Binder design against osmotically inducible protein C

The target is bacterial osmotically inducible protein C, possibly a single domain of it.

Target sequence: MAQGEVRNYAVRARSTDTHGRVLCNVRNHHFIVDGPIQNGCPGEEVTPAELFLTGIAACGVELLQAFAKADQVPLRAVNVEISGVLDRGNPVRRDVSVLNSVHLRFQFAGVTEAQGAALIDKFKGR

Starting binder sequence: MKKRLLEKAVVTDKDGLAFELEITVITDEDSDIITYDIDMKNVDGEGTSSDFGFLSAALRPDAI

Computed backbone of the complex, before any changes:
């Protein structure tokens, strides 16, 4: 009866006395997120965009490990790097704020090229 | 070190976001680490429909 399980997520964010410095709370964890210097914010702690990309990367590692376990692929280690470009002077779309481009780098240890390609294919949205 | 193109296409995710996709694999005879580079560049247009969701979410900076 694990299928159809409901998972509930809640996050909180509130302003501080410093412009662009945000106090975040998730369950019993507390951390600061700063807007970037480019927006007149402190830029000392991770930015919202970086935290968003971190979530994608972390979920990618977990998902790839799950795929490998299910398919009995001998994945010894996996690393994920994400970088992105935002050029506000040359936006791609006016109706939605999107990055101009994103680069992901996946590194797998312990798998064949065929196994690695299969993991990437599942990760793409299957 | 060997680098090989696995895929290059223009695709559109289910939310209508079109992007140029390029996937390359990088191997090194001196290492058992296999690297996959995925480059996604937003374009103004349409590509082949796909079920992209998780990877293409990285293109949306709604969290900035």
């Amino acid at each position: 009866m694990a299928q159809g399980e409901v998972r509930n997520y809640a996050v909180r964010a509130r302003s501080t006395d410093t412009h662009g410095r945000v106090l975040c709370n998730v369950r019993n964890h507390h951390f600061i997120v700063d807007g970037p210097i480019q927006n007149g914010c402190p830029g000392e702690e991770v930015t919202p965009a970086e935290l968003f990309l971190t979530g994608i990367a972390a979920c990618g590692v977990e998902l790839l490990q799950a795929f490998a376990k299910a398919d009995q692929v001998p994945l010894r280690a996996v690393n994920v790097e994400i970088s992105g470009v935002l050029d506000r002077g040359n936006p791609v779309r006016r109706d939605v704020s999107v990055l101009n481009s994103v680069h992901l780098r996946f590194q797998f240890a312990g798998v064949t090229e065929a196994q690695g390609a299969a993991l990437i294919d599942k990760f793409k949205g299957r | 070190m060997k680098k090989r193109l696995l895929e290059k296409a223009v695709v559109t995710d289910k939310d209508g976001l079109a992007f140029e996709l390029e996937i390359t694999v990088i191997t090194d005879e001196d290492s058992d680490i296999i690297t996959y580079d995925i480059d996604m560049k937003n374009v103004d247009g349409e590509g082949t429909s796909s079920d992209f969701g998780f990877l293409s979410a990285a293109l949306r900076p709604d969290a900035i």

All structures here are computed rather than measured, and each change in binding reflects how a structure prediction model rates that variant's interface.

The first design, Asp39Asn, leaves computed binding about where it starts. Position 39 lies in the binder's third strand, where aspartate rests against the target's His103 and hydrogen bonds to it. Asparagine keeps the contact without the hydrogen bond, so that bond and the negative charge appear dispensable. The starting design remains the running best.

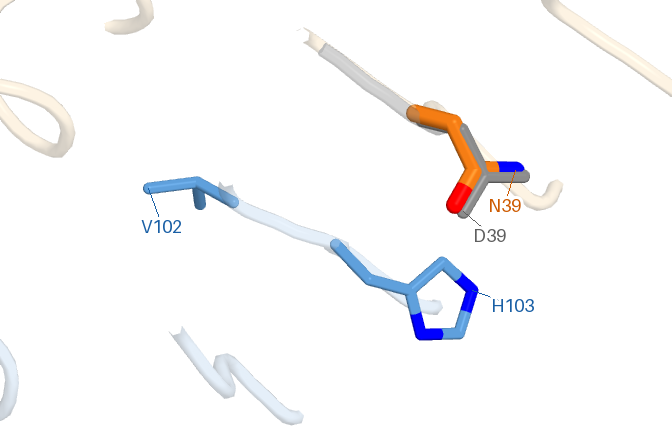
Asp39Asn beside the target's Val102 and His103, with the old side chain gray, the new one orange and target residues blue. Each close-up shows one of several predicted models, with close polar atoms joined by dashes; the description keeps to bonds found in a majority of the models.

Pro61Leu/Ala63Lys scores level with the running best. In the binder's final loop, Pro61 lies along the target's Ser97, Val98 and Leu99. Leucine keeps Leu99 and reaches the target's nonpolar Ala49, Phe52 and Leu53, while Lys63 meets the target's Arg88, which alanine does not. These new contacts bring no net gain, and neither edit is kept.

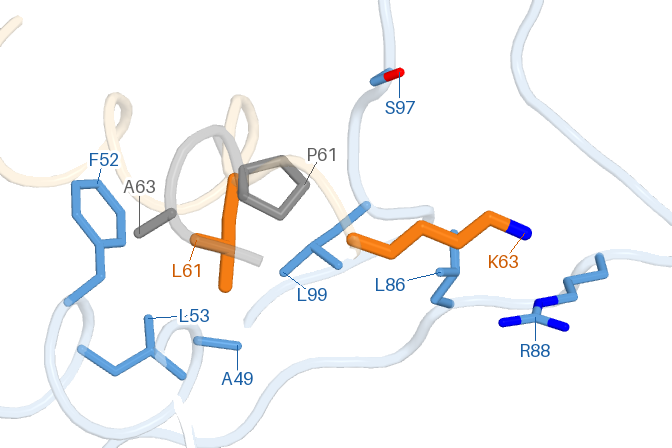
Pro61Leu/Ala63Lys with the target's Ala49, Phe52, Leu53, Arg88 and Leu99.

Asp37Leu/Ile38Pro is predicted to be harmful and is dropped. Both positions are in the third strand. Leu37 still touches the target's Arg105 but gives up aspartate's salt bridge to it and hydrogen bond to the target's His103. Pro38 retains contact with the target's Leu104 and Phe106, though proline has no backbone NH and generally suits strands poorly. Either edit could account for the decline.

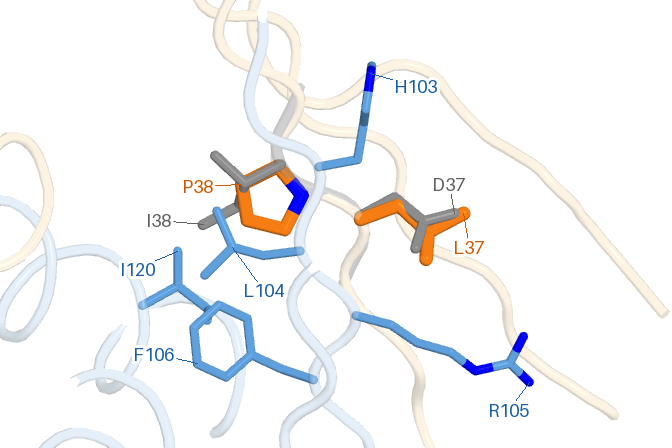
Asp37Leu/Ile38Pro with the target's His103, Leu104, Arg105 and Phe106.

With Asp39Ile/Met40His/Val43Ile, computed binding goes down. Ile39 loses the hydrogen bond to the target's His103, His40 preserves the backbone pairing with the target's Val102, and Ile43, in a loop, loses a faint contact with the target's Val92. The binder's helix also lets go of the target's Val102, Phe123 and Lys124. That may matter more than the hydrogen bond, which Asn39 sheds harmlessly. All three edits are discarded.

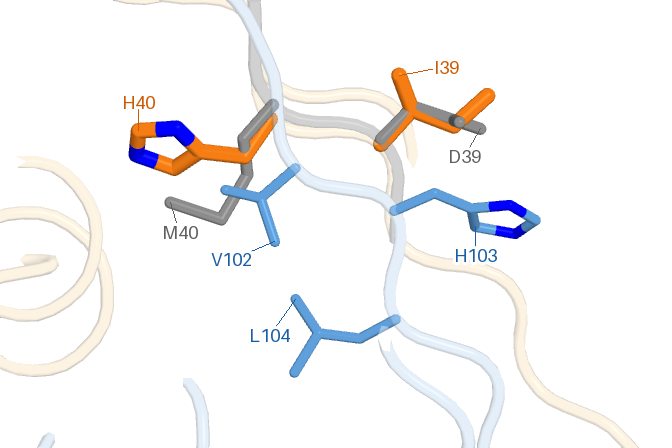
Asp39Ile and Met40His beside the target's Val102, His103 and Leu104.

Ile23Met/Tyr36Phe/Ala63Lys makes little difference to predicted binding. In the second strand, Met23 trades contact with the target's Lys124 for a graze of its Ile120, and Lys63 finds no lasting partner. Phe36 lacks tyrosine's hydrogen bonds to the backbone of the target's Glu113 and Ala117, but its ring still sits among the target's Phe108, Gly116, Ala117 and Ile120. The ring seems to matter more than the hydroxyl. The running best stands.

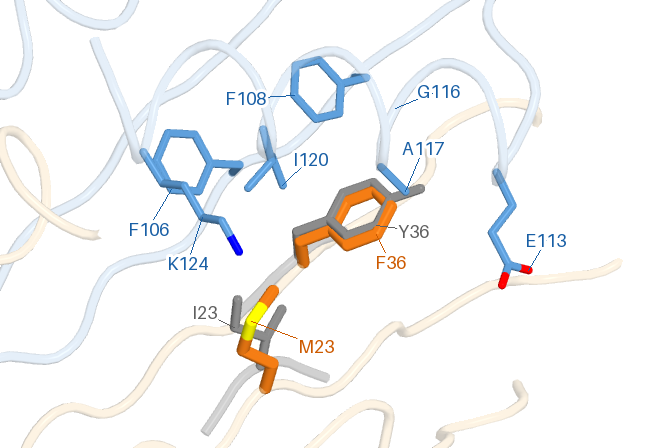
Ile23Met and Tyr36Phe with the target's Phe108, Glu113, Ala117, Ile120 and Lys124.

Phe54Met/Pro61Leu scores above the running best and replaces it. In the binder's helix, Phe54 contacts the target's Ile56, Cys59 and Phe123. Met54 holds the latter two and adds a backbone hydrogen bond with the target's Arg126, perhaps because a flexible side chain lets the helix settle differently. Leu61 again reaches the target's Ala49, Phe52 and Leu53, and now bonds to the backbone of its Leu99. The earlier neutral result with Leu61 points toward methionine or the combination, but neither edit is tested alone.

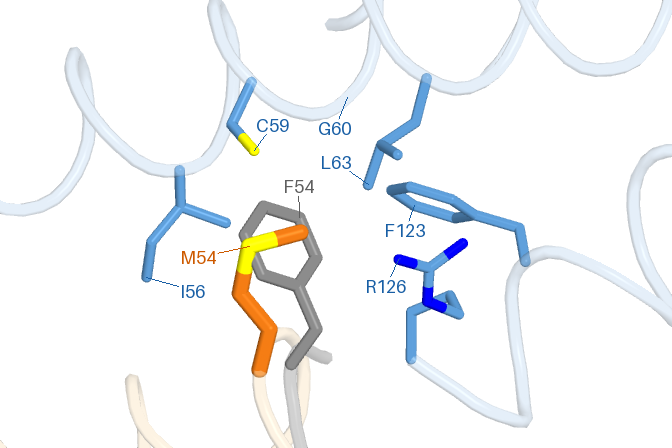
Phe54Met among the target's Ile56, Cys59, Leu63, Phe123 and Arg126.

Predicted binding is weaker with Ala58Phe. The small alanine in the binder's helix rests on the target's Val102, whereas phenylalanine also extends to the target's Leu53, Ile56, Ile82 and Leu104. Meanwhile the binder's Met40 and Asn42 lose side-chain contact with the target's Val102 and Asn100. The ring probably crowds the neighboring strand despite its nonpolar surroundings, and alanine stays.

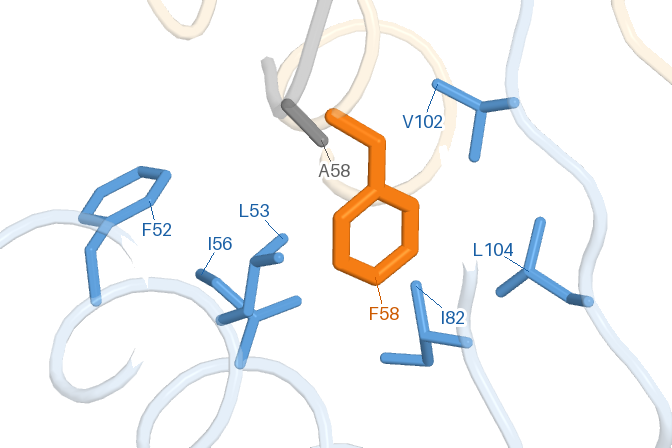
Ala58Phe among the target's Leu53, Ile56, Ile82, Val102 and Leu104.

Computed binding goes up with Arg4Lys/Asp39Asn/Gly53Pro, which becomes the running best. Lys4, in the first strand, preserves the salt bridge to the target's Glu113, and Asn39 stays against its His103. Gly53 only brushes the target's Arg126, while Pro53 settles against it, as does the neighboring Met54. Proline often suits the start of a helix and may steady this one. It is a plausible source of the gain, although the three edits arrive together.

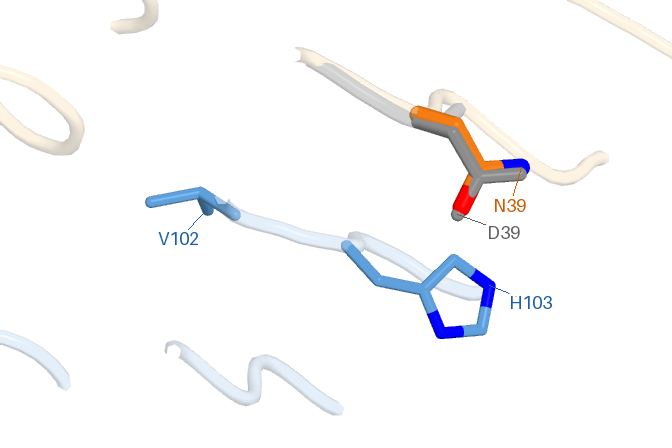
Asp39Asn next to the target's Val102 and His103.

Asp51Glu/Arg60Leu scores far below the running best and is rejected. Position 51, in the loop before the binder's helix, skims the target's Gly125 with either side chain. Position 60, in the helix, likewise stays at the fringe of the target's Val98. The contacts do not explain so large a fall.

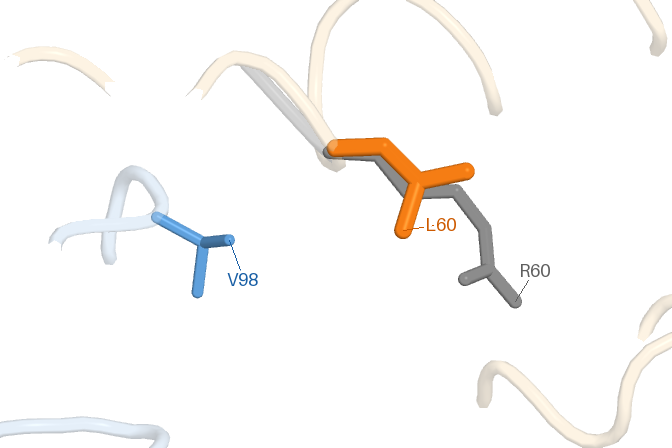
Arg60Leu near the target's Val98.

Ala57Pro makes predicted binding much weaker. Ala57 has only a slight contact with the target's Phe52, which proline loses, and the binder's Leu59 and Leu61 part from the target's Ser101 and Ala49. Unlike position 53, this site is well inside the helix, where proline removes a backbone hydrogen bond and likely distorts the fold. The edit is not kept.

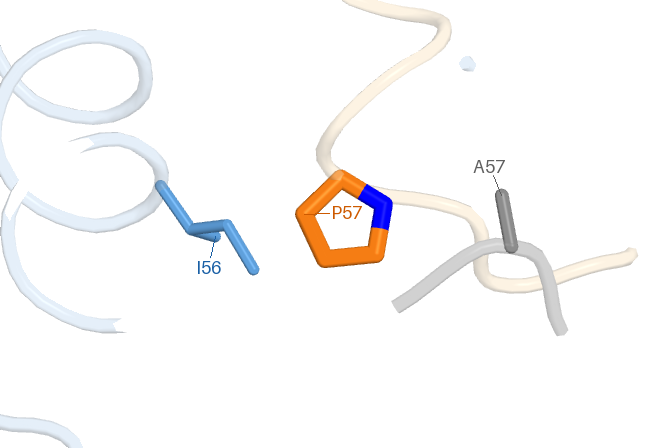
Ala57Pro near the target's Ile56, with the old binder laid onto the new pose.

Computed binding goes down with Ile33Leu/Lys41Gln. Just before the third strand, Ile33 touches the target's Gln107 and Ala109, and leucine keeps only Ala109. Within the strand, Gln41 turns a marginal contact into a hydrogen bond to the backbone of the target's Asn100. The lost Gln107 contact may outweigh that bond, but the effects cannot be separated. Both edits are set aside.

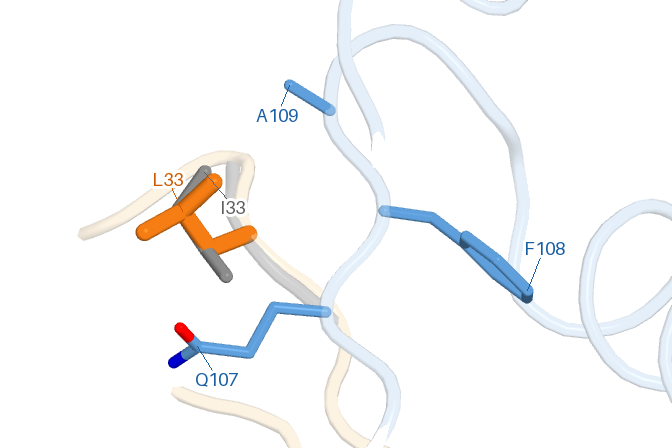
Ile33Leu with the target's Gln107, Phe108 and Ala109.

Asp62Leu is predicted to be harmful. In the binder's final loop, aspartate lies against the target's Val96 and hydrogen bonds to the backbone of its Ser97. Leucine touches Ser97 but cannot make that bond with its side chain, and a new backbone bond from the binder's Ala63 apparently fails to compensate. Aspartate is retained.

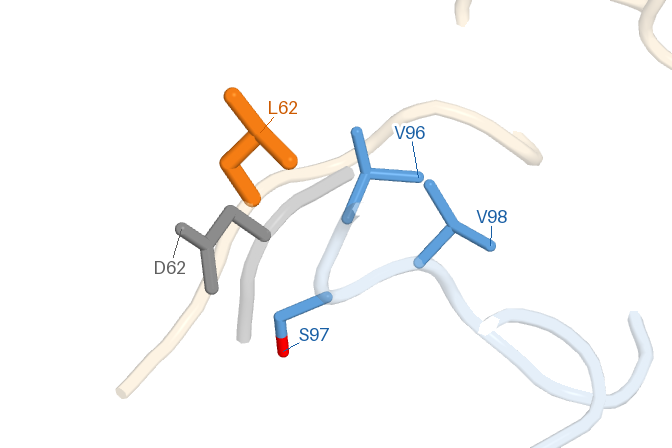
Asp62Leu with the target's Val96, Ser97 and Val98.

Predicted binding falls steeply with Met40Leu/Met54Lys/Leu55Tyr. Leu40 keeps its backbone pairing with the target's Val102 but loses the side-chain contact, and Tyr55 shifts from the target's Leu104 to its Phe123. Lys54 abandons methionine's contacts with the target's Ile56, Cys59 and Phe123 and brings a positive charge near its Arg126. Lost nonpolar contact and charge repulsion are likely contributors, though no edit is isolated. None carries forward.

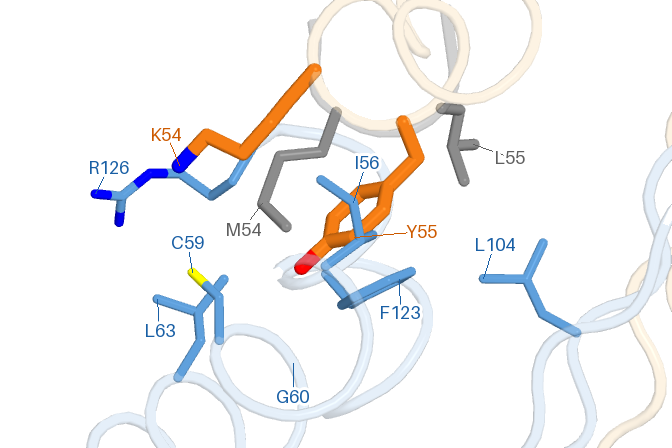
Met54Lys and Leu55Tyr with the target's Ile56, Cys59, Leu104, Phe123 and Arg126.

Asp32Asn is predicted to be harmless. This binder loop residue gives up its salt bridge to the target's Arg76 and only grazes the target's Phe108, Ala109 and Gly110. The charge pair seems to contribute little, and with nothing gained, the running best is unchanged.

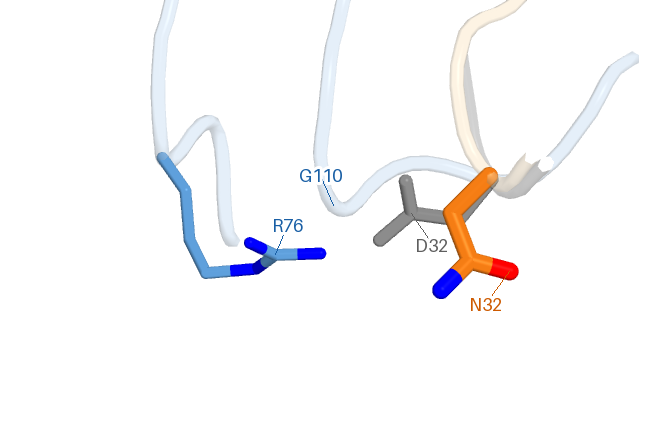
Asp32Asn with the target's Arg76 and Gly110.

Lys4Asn also scores about the same as the running best. The shorter, neutral asparagine hardly reaches the target's Glu113, so the first strand's salt bridge there disappears. It too appears optional, perhaps because water competes well for charges at an interface's edge. Lysine stays.

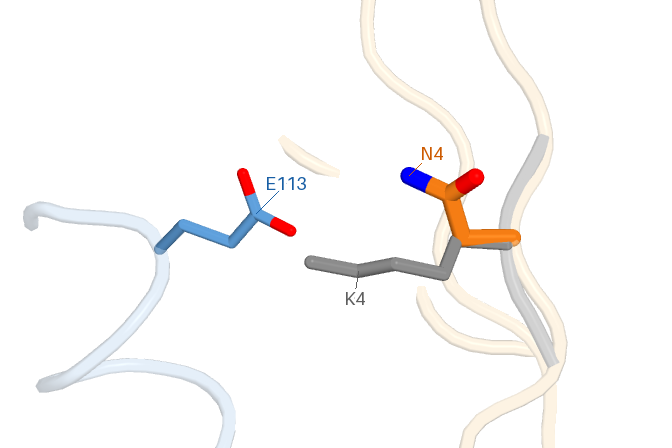
Lys4Asn beside the target's Glu113.

Computed binding holds steady with Glu7Asp/Asn42Gln. Asp7, in the first strand, maintains the salt bridge to the target's Lys124. At the end of the third strand, Gln42 reproduces asparagine's contact with the target's Val92 and its hydrogen bonds to the backbone of the target's Leu99 and Asn100. Both edits alter length while conserving chemistry, and neither is adopted.

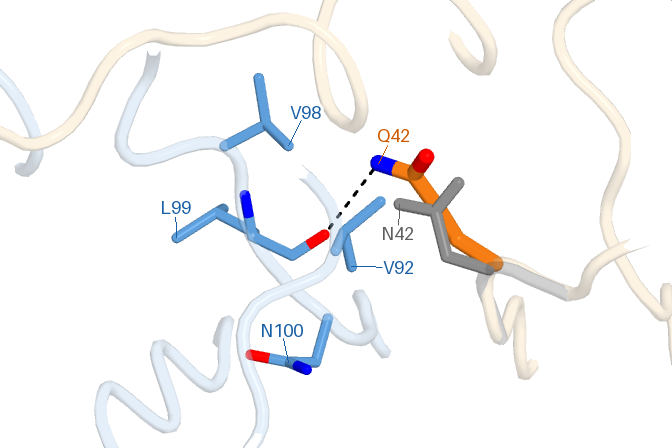
Asn42Gln with the target's Val92, Val98, Leu99 and Asn100.

Predicted binding is stronger with Asn42Val, which becomes the running best. Valine forfeits the hydrogen bond to the target's Leu99, keeps the backbone pairing with its Asn100, and nestles against its Val92, Val98 and Asn100. The binder's Gly16 and Arg60 also engage the target's Arg93 and Val98, respectively. A branched, nonpolar residue that favors strands seems to suit this valine-lined spot better than either amide.

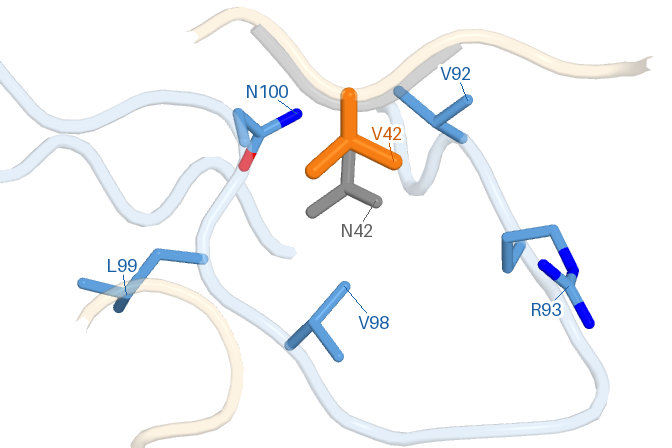
Asn42Val with the target's Val92, Arg93, Val98, Leu99 and Asn100.

The best design overall carries Arg4Lys/Asp39Asn/Asn42Val/Gly53Pro/Phe54Met/Pro61Leu. It scores far above the starting design, and its interface is predicted with confidence.

Final binder sequence: MKKKLLEKAVVTDKDGLAFELEITVITDEDSDIITYDINMKVVDGEGTSSDFPMLSAALRLDAI

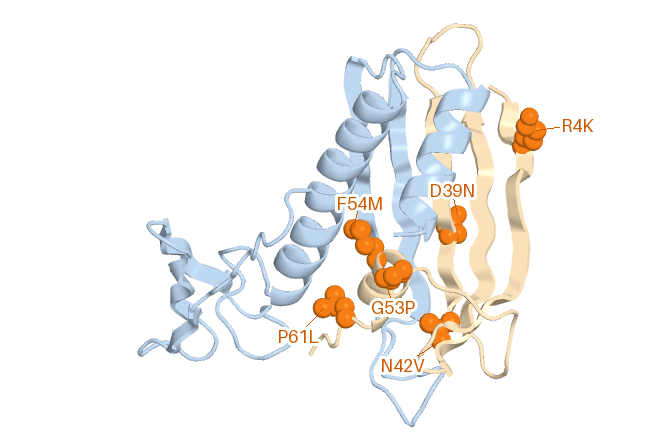
The final complex, with the target pale blue, the binder pale orange and side chains that differ from the start as orange spheres.

The predictions favor a binder whose third strand pairs, through positions 34, 36, 38, 40 and 42, with the target's backbone from Phe108 to Asn100. Along that strand they favor an aromatic ring at 36, nonpolar side chains at 38 and 40, and valine at 42. The best design also keeps Asp37 facing the target's His103 and Arg105, and Ile33 beside its Gln107.

The binder's helix and final loop supply the other main surface. The favored combination is proline at 53, a flexible nonpolar residue at 54 toward the target's Cys59 and Phe123, leucine at 55, a small residue at 58, and leucine at 61 toward the target's Ala49, Phe52 and Leu53. Position 62 appears to need a hydrogen-bonding side chain for the target's Ser97. Charge at binder positions 4, 32 and 39 looks optional.

The predictions argue against proline inside the helix, bulk at 58 and leucine at 62. From combined edits, they also caution against proline in the paired strand, a positive charge at 54 near the target's Arg126, and changing Asp51 and Arg60 together.